# Mutating a minibinder against a phage major capsid protein

The target was a phage major capsid protein from unclassified Caudoviricetes, possibly a single domain of it.

Target sequence: MEYNNIYEKIDAVYQKSIIKINTATTHSIVRPDILVISEDVWKELLDYHRRVGNILRTFKGIPISVLVNGTDVIKFANYKVEEW

Starting minibinder: DDDDDGTRRFRIVALFPDDNGKKLIIDANVVIKSPDDVTIDIKFIFIGKDGKEEISTEQFRVALPEDVVNSPLGLVKVVLQLSSDSIELFNKN

The two are predicted to dock like this:
């Protein structure tokens, strides 16, 4: 499928990244905890949203982390932090 | 424990569902000698869906921002520039 803009490209990855829980008792989704994109993707996303006036550091409420190095990185992740 | 000198250890387990459950484990040791001398040792463990592990290590020396020292929540945000090797492993997996 072709994408007309970077937002649609990121959204396609989002749809592949949600975790669907379908059991005999539960039908729900788990949203990603973080979106990791490279700086080139981030710049394209900023250009896409230039009309908004504020830079949103989130995608559908999901915090964005921008990699300084790298190209064409779009990854969603669920994570758990443990301290020992 | 008399070795509680600002050493903190963290493990972050990240799952990437769009990559068929590929997994990243980040083990971080943070040693704070002073606000101007913080050492962060990071080990990235990339686990492919076949279970193979690929490991990259990084060390950073940073100074904590002053607002971190005074934070009532104790929350820290530090931006780290990863090496090309770590980025390649991240992009590959």
């Amino acid at each position: 499928m072709e994408y007309n803009n970077i937002y649609e490209k990121i959204d396609a990855v989002y749809q592949k990244s949600i975790i669907k829980i379908n059991t005999a008792t539960t039908h729900s989704i788990v949203r990603p905890d973080i979106l990791v994109i490279s700086e080139d993707v981030w710049k394209e996303l900023l250009d896409y949203h230039r009309r908004v006036g504020n830079i949103l550091r989130t995608f559908k409420g999901i915090p964005i982390s921008v990699l300084v190095n790298g190209t064409d990185v779009i990854k969603f992740a669920n994570y758990k932090v443990e301290e020992w | 424990d008399d070795d509680d000198d600002g050493t903190r250890r963290f493990r972050i387990v990240a799952l990437f569902p769009d990559d068929n459950g590929k997994k990243l484990i980040i083990d971080a040791n943070v040693v704070i000698k002073s606000p101007d001398d913080v050492t962060i040792d990071i080990k990235f463990i990339f686990i492919g869906k076949d279970g193979k592990e690929e490991i990259s290590t990084e060390q950073f020396r940073v100074a904590l921002p002053e607002d971190v020292v005074n934070s009532p929540l104790g929350l820290v945000k530090v931006v780290l520039q990863l090496s090309s090797d770590s980025i390649e492993l991240f992009n590959k997996n």

All structures and effects on binding described here were predicted by computer, and none was measured.

## Round 1: R8H + R11I

The predicted effect of R8H + R11I was negative relative to the starting design, which remained the parent. On the binder's first strand, R8 had formed a salt bridge with target E83, while R11 had hydrogen-bonded backbone to backbone with target E82 and rested against W84. The variant could not be placed reliably on the target. Histidine is shorter than arginine and mostly uncharged, so a weakened salt bridge was one possible cause, though R11I may have mattered as much.

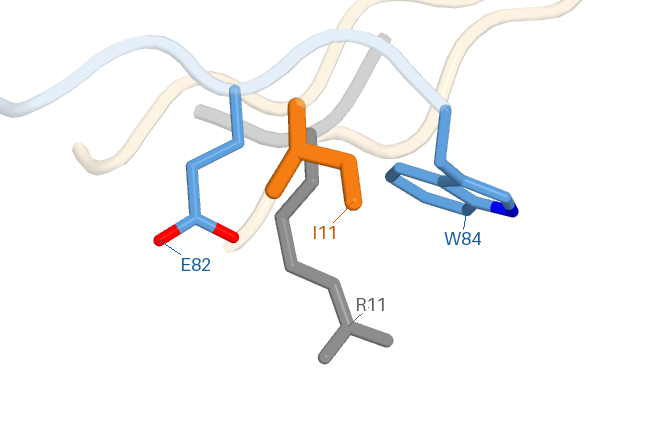
R11I near target E82 and W84, with the variant laid onto the parent's pose and the old side chain in gray, the new one in orange and target residues in blue. Dashes in these pictures mark polar contacts in a single prediction; the discussion ignores those that don't recur across predictions.

## Round 2: I12M + F90L

I12M + F90L had a negative predicted effect and was discarded. Binder I12, on the first strand, had packed against target Y79 and V81, and F90, on the second helix, against target V36, L67, V73 and K75. No dependable pose emerged for the variant. Methionine is more flexible than isoleucine and leucine is smaller than phenylalanine, so either might have loosened the nonpolar packing.

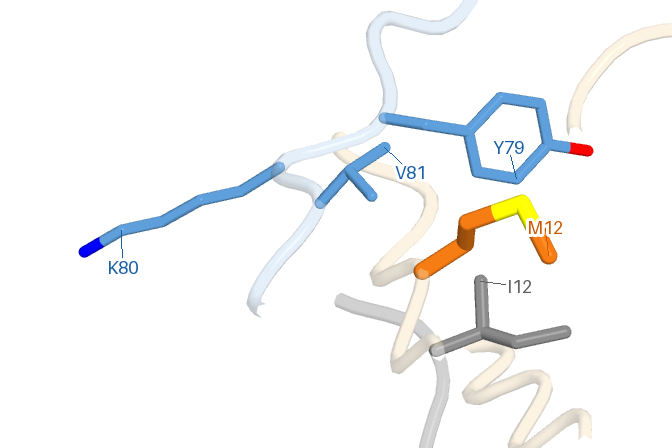
I12M beside target Y79, K80 and V81.

## Round 3: F16W + F90I

For F16W + F90I, the predicted effect was also negative, and the parent stayed. Binder F16 had lain against target K75 and A77 from the first strand, with F90 touching K75 from the helix. The variant's position was uncertain. Both smaller replacements for F90 had now fared worse, suggesting that its ring was useful in this parent, but each had come with another mutation.

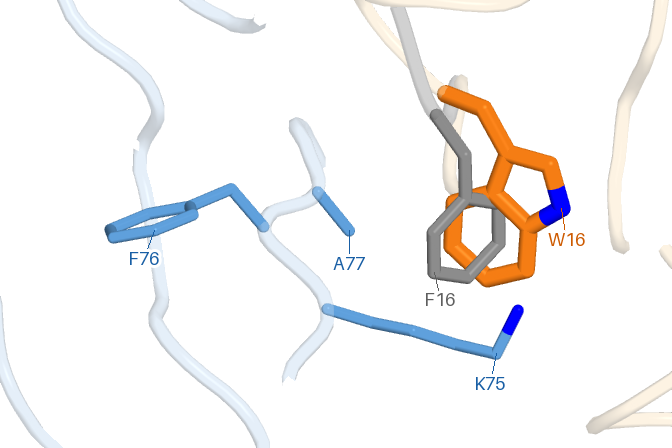
F16W beside target K75, F76 and A77.

## Round 4: A14E + D19N

A14E + D19N was dropped after a negative predicted effect. The binder's strand residue A14 had only grazed target A77, N78 and Y79, and its loop residue D19 had made a salt bridge with target K75. Again the modelled binding arrangement was unreliable. Glutamate may have brought charge into a sheltered spot, while asparagine removed the charge needed for the salt bridge.

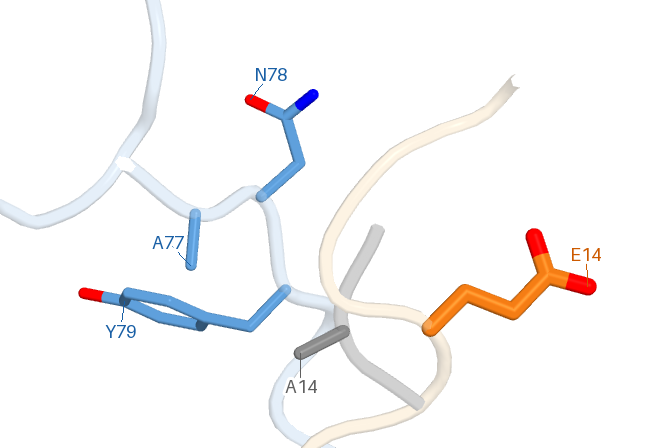
A14E near target A77, N78 and Y79.

## Round 5: D18N + I87V

With D18N + I87V the predicted effect was positive, and this variant became the parent. At the end of the binder's strand, D18 had touched target K16 and S17, whereas N18 found no consistent partner. On the helix, I87 had packed against target N69, and V87 reached L67 as well. The smaller valine may have let the helix settle against that leucine, although the benefit could not be assigned to either mutation alone.

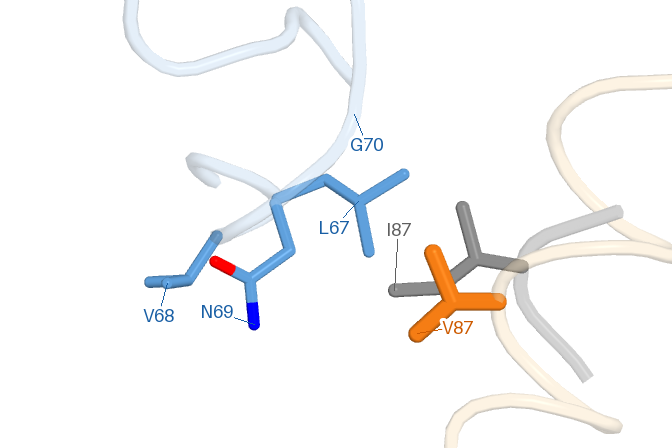
I87V beside target L67, V68, N69 and G70.

## Round 6: F16W + D19E

F16W + D19E produced a strongly negative predicted effect and was not kept. In the new parent, binder F16 had nestled against target V36, K75, F76 and A77, while D19 had just brushed target K16. The variant had no trustworthy pose. Tryptophan at position 16 had now appeared in two poorer designs, consistent with a space too tight for its larger ring, though the longer acid at position 19 could have contributed.

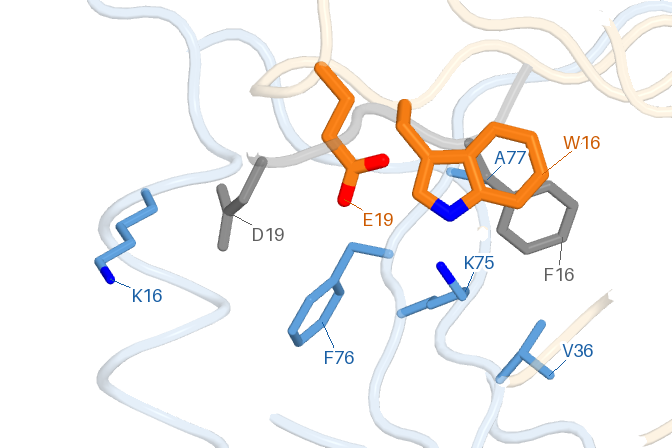
F16W + D19E with target K16, V36, K75, F76 and A77.

## Round 7: P17V + P72H

The predicted effect of P17V + P72H was strongly positive, making this the next parent. Binder P17 had made only glancing contact with target F76 and A77, and V17 held no lasting contact in this comparison. On the helix, P72 had lacked a regular partner, but H72 packed against target V81.

The whole pose shifted. Binder L73 met target P63, binder V76 met target Y79, and binder K77 hydrogen-bonded to the backbone of target I64. Meanwhile, binder F90 left target V36 and L67. Proline restricts the backbone and cannot donate a backbone hydrogen bond, so replacing one or both may have allowed a better seating of strand and helix.

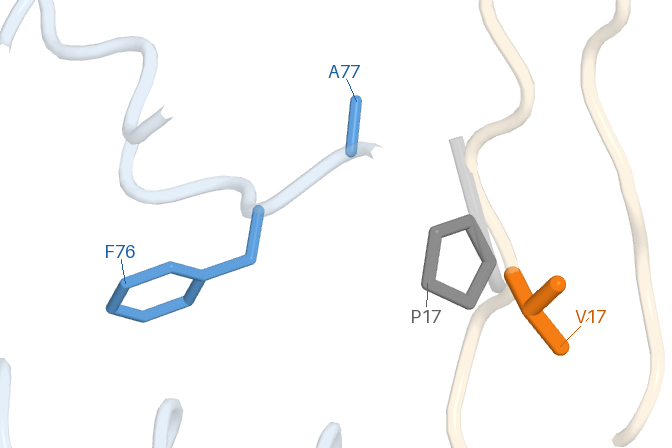
P17V near target F76 and A77.

## Round 8: F10K + L80K

A strongly negative predicted effect followed F10K + L80K, so the parent was retained. Binder F10 had rested against target E83, and L80, in the middle of the helix, against target I34 and V36. The variant could not be positioned with confidence. Burying a lysine against those hydrocarbon side chains would probably be costly, although losing the ring at position 10 may also have hurt.

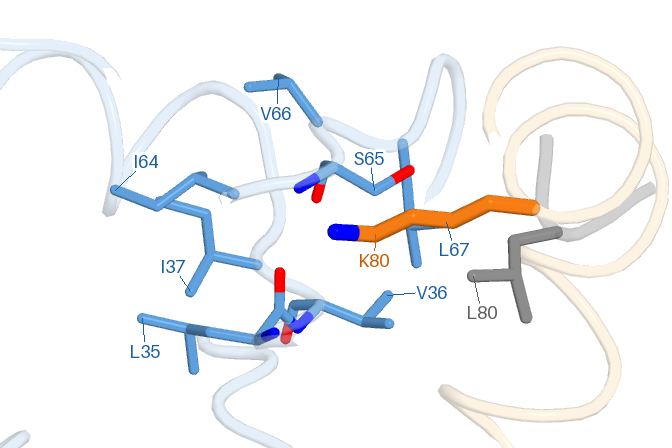
L80K, with the variant laid onto the parent's pose, near target residues including V36, I64, S65 and L67.

## Round 9: A14V + S84M

A14V + S84M gave a positive predicted effect and was carried forward as the parent. Where binder A14 had scarcely reached target N78 and Y79, V14 packed against Y79. On the helix, S84 had touched target L67, and the longer M84 covered both L67 and N69. Valine suits strands and methionine suits helices, and both added nonpolar surface, which plausibly improved the fit.

Nearby, binder K77 gained contact with target S65, and binder Q81 with target L67 and V68. Binder L80, D85 and E88 lost their respective contacts with target I34, N69 and G70, including a hydrogen bond from D85. Hydrogen bonds and packing could evidently be traded with a net predicted gain.

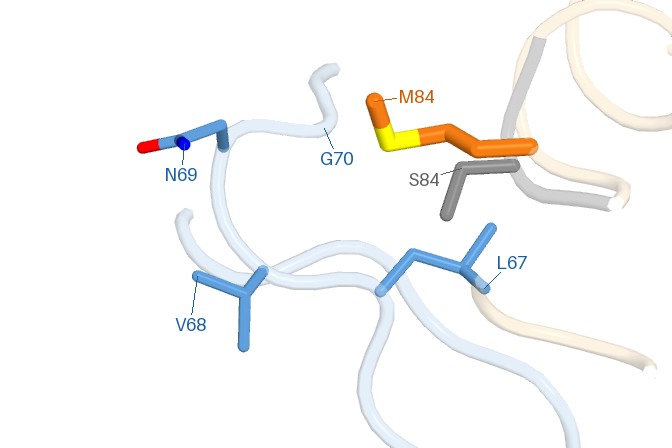
S84M beside target L67, V68, N69 and G70.

## Round 10: F10L + L15F

The predicted effect of F10L + L15F was neutral, leaving the parent in place. Binder L10 lay against target E83 as F10 had. Binder F15 preserved the backbone hydrogen bonding of L15 to target N78 and added packing on target K80, while binder H72 gained a hydrogen bond to E83. These additions brought no clear advantage, and an aromatic ring at position 10 appeared dispensable.

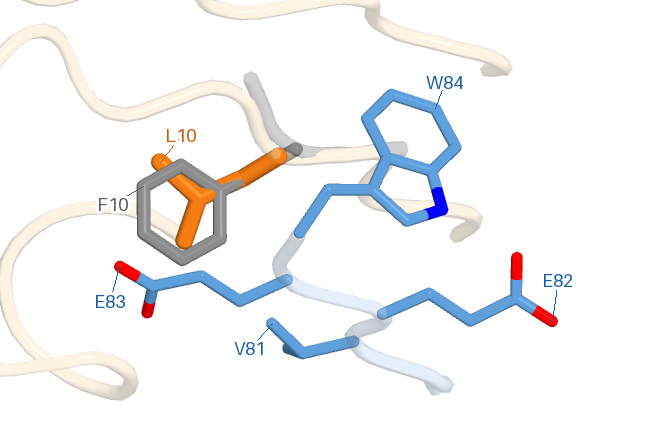
F10L beside target V81, E82, E83 and W84.

## Round 11: N18D + N91D

N18D + N91D was essentially neutral in its predicted effect and was not adopted. In this parent, binder N18 had hydrogen-bonded to target K75, which D18 hardly touched. On the helix, N91 had hydrogen-bonded to the backbone of target D72 and packed against V73 and K75. Binder D91 kept only K75, now with a salt bridge. The new charge pair may simply have offset the lost contacts.

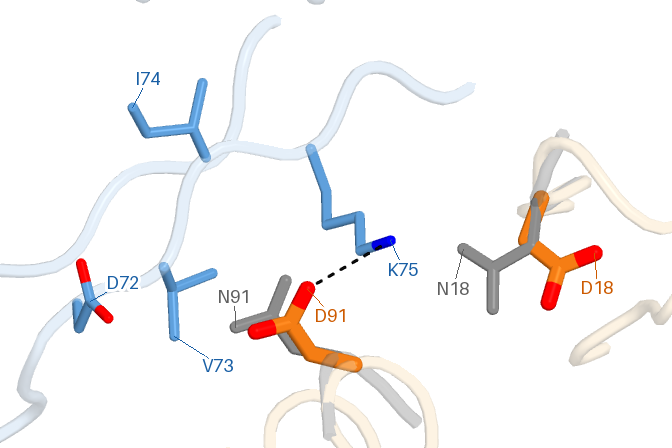
N91D and N18D near target D72, V73, I74 and K75.

## Round 12: F10Y + N91A

F10Y + N91A likewise had a neutral predicted effect, and the parent stood. Binder Y10 added target V81 to the E83 contact of F10, while A91 retained only the packing of N91 on target K75. Elsewhere, binder R11 touched target W84 and binder E88 touched target V73, but binder R8 lost its salt bridge to E83. Neither that bridge nor the hydrogen bond from N91 seemed essential in this setting.

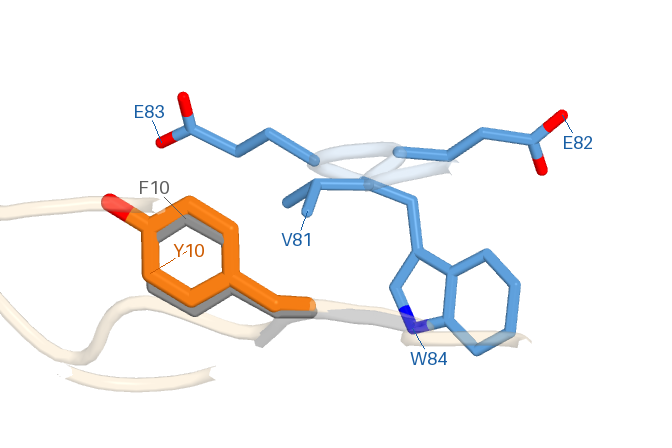
F10Y beside target V81, E82, E83 and W84.

## Round 13: V13L + E88L

With V13L + E88L, the predicted effect was negligible, so neither mutation was kept. Binder L13 paired with the backbone of target K80 just as V13 had, an interaction that needs no particular side chain. On the helix, E88 had hydrogen-bonded to the backbone of target T71, whereas L88 only skimmed G70, T71 and V73. The contacts did not explain why losing that bond cost so little.

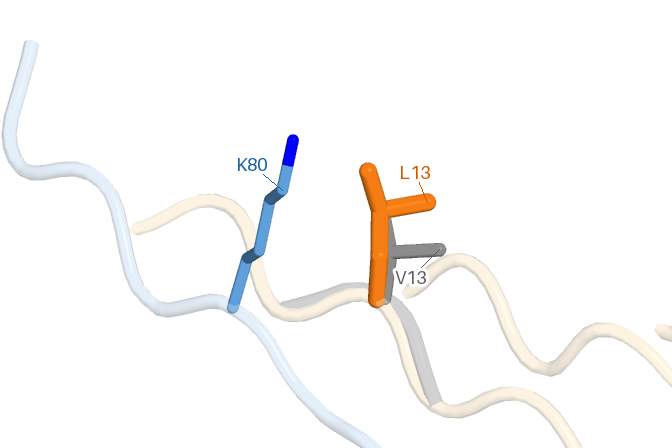
V13L beside target K80.

## Round 14: F10Y + N91D

The combination F10Y + N91D showed no appreciable predicted effect, and the parent was unchanged. Binder Y10 again reached target V81 as well as E83, and the salt bridge from binder R8 again disappeared. Binder D91 exchanged the contacts of N91 with target D72 and V73 for a salt bridge to K75. That bridge had now accompanied two different partner mutations without a net benefit.

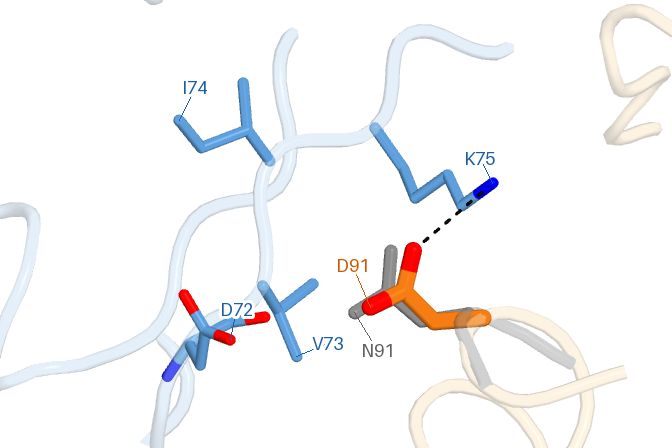
N91D beside target D72, V73, I74 and K75.

## Round 15: F10R + F16K

For F10R + F16K the predicted effect was strongly negative, and the variant was set aside. Binder R10 touched target V81 as well as the E83 that F10 had contacted, and binder R8 lost its salt bridge. The same changes had been tolerated with tyrosine. The lysine at binder position 16 kept the contacts of F16 with target K75 and A77 but lost V36, and placed a positive charge near K75. This made F16K the likelier cause, although both positively charged replacements at position 10 had also occurred in much poorer designs.

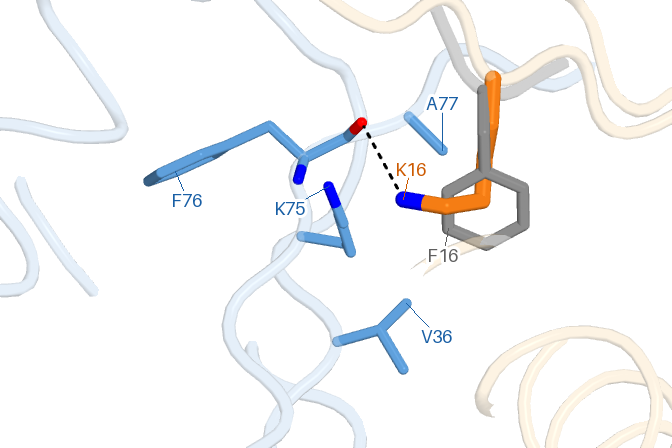
F16K near target V36, K75, F76 and A77.

## Round 16: L15F + L80F

L15F + L80F had a strongly negative predicted effect and did not replace the parent. Binder F15 kept the backbone pairing with target N78 and also packed against it. Binder L80 had touched target V36, and F80 reached I34 too, while binder N18 lost its hydrogen bond to target K75. Because L15F had been tolerated alongside F10L, suspicion fell on L80F. Its bulkier ring may have crowded the helix against the target despite the extra contact.

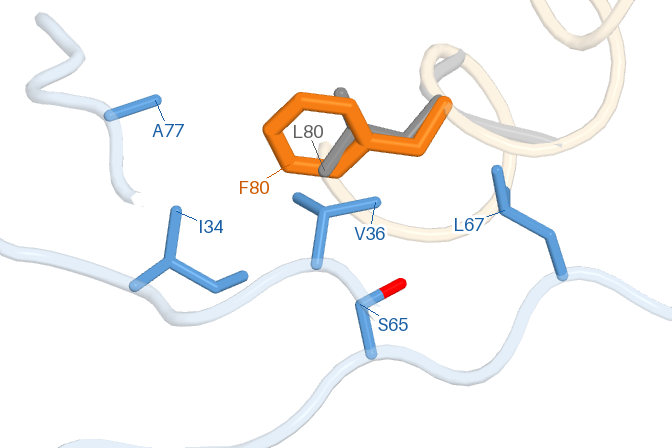
L80F near target I34, V36, S65, L67 and A77.

## The resulting design

The best design was the variant from round 9, carrying A14V + P17V + D18N + P72H + S84M + I87V. Its predicted binding was far better than that of the starting design, and its interface was modelled with confidence.

Final minibinder: DDDDDGTRRFRIVVLFVNDNGKKLIIDANVVIKSPDDVTIDIKFIFIGKDGKEEISTEQFRVALPEDVVNSHLGLVKVVLQLSMDSVELFNKN

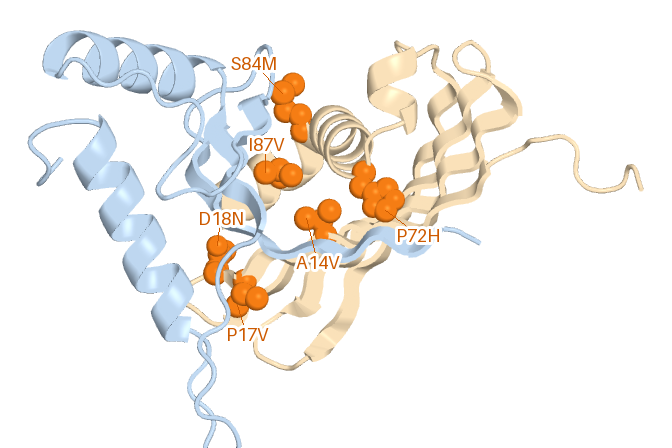
The final complex, with the target in pale blue, the binder in pale orange and side chains that differ from the start as orange spheres.

## What the predictions favor against this target

The predictions favored a binder that paired one strand with the target's terminal segment and laid a helix alongside. Binder positions 9, 11, 13 and 15 hydrogen-bonded to the backbone of target W84, E82, K80 and N78. Between and just beyond them, the preferred side chains were nonpolar: I12 against target V81, V14 against Y79, and F16 against V36, K75 and A77.

On the binder's helix, the favored design placed leucine at position 80 against target V36, and methionine at 84 and valine at 87 against target L67. Binder H72, L73 and V76 covered target V81, P63 and Y79, while binder K77 and Q81 hydrogen-bonded to the backbone of target I64 and V68. Binder positions 10, 13, 15, 18, 88 and 91 tolerated the substitutions in the neutral rounds, and a salt bridge from position 91 to target K75 offered no net gain.

The predictions argued against lysine or a larger aromatic residue at binder positions 16 and 80, and more tentatively against glutamate at 14, positive charge at 10, and keeping both prolines at 17 and 72. Since every mutation came in a pair, these preferences remained inferences. Overall, they pointed to an intact strand pairing supported by nonpolar side chains of the size each site could accept.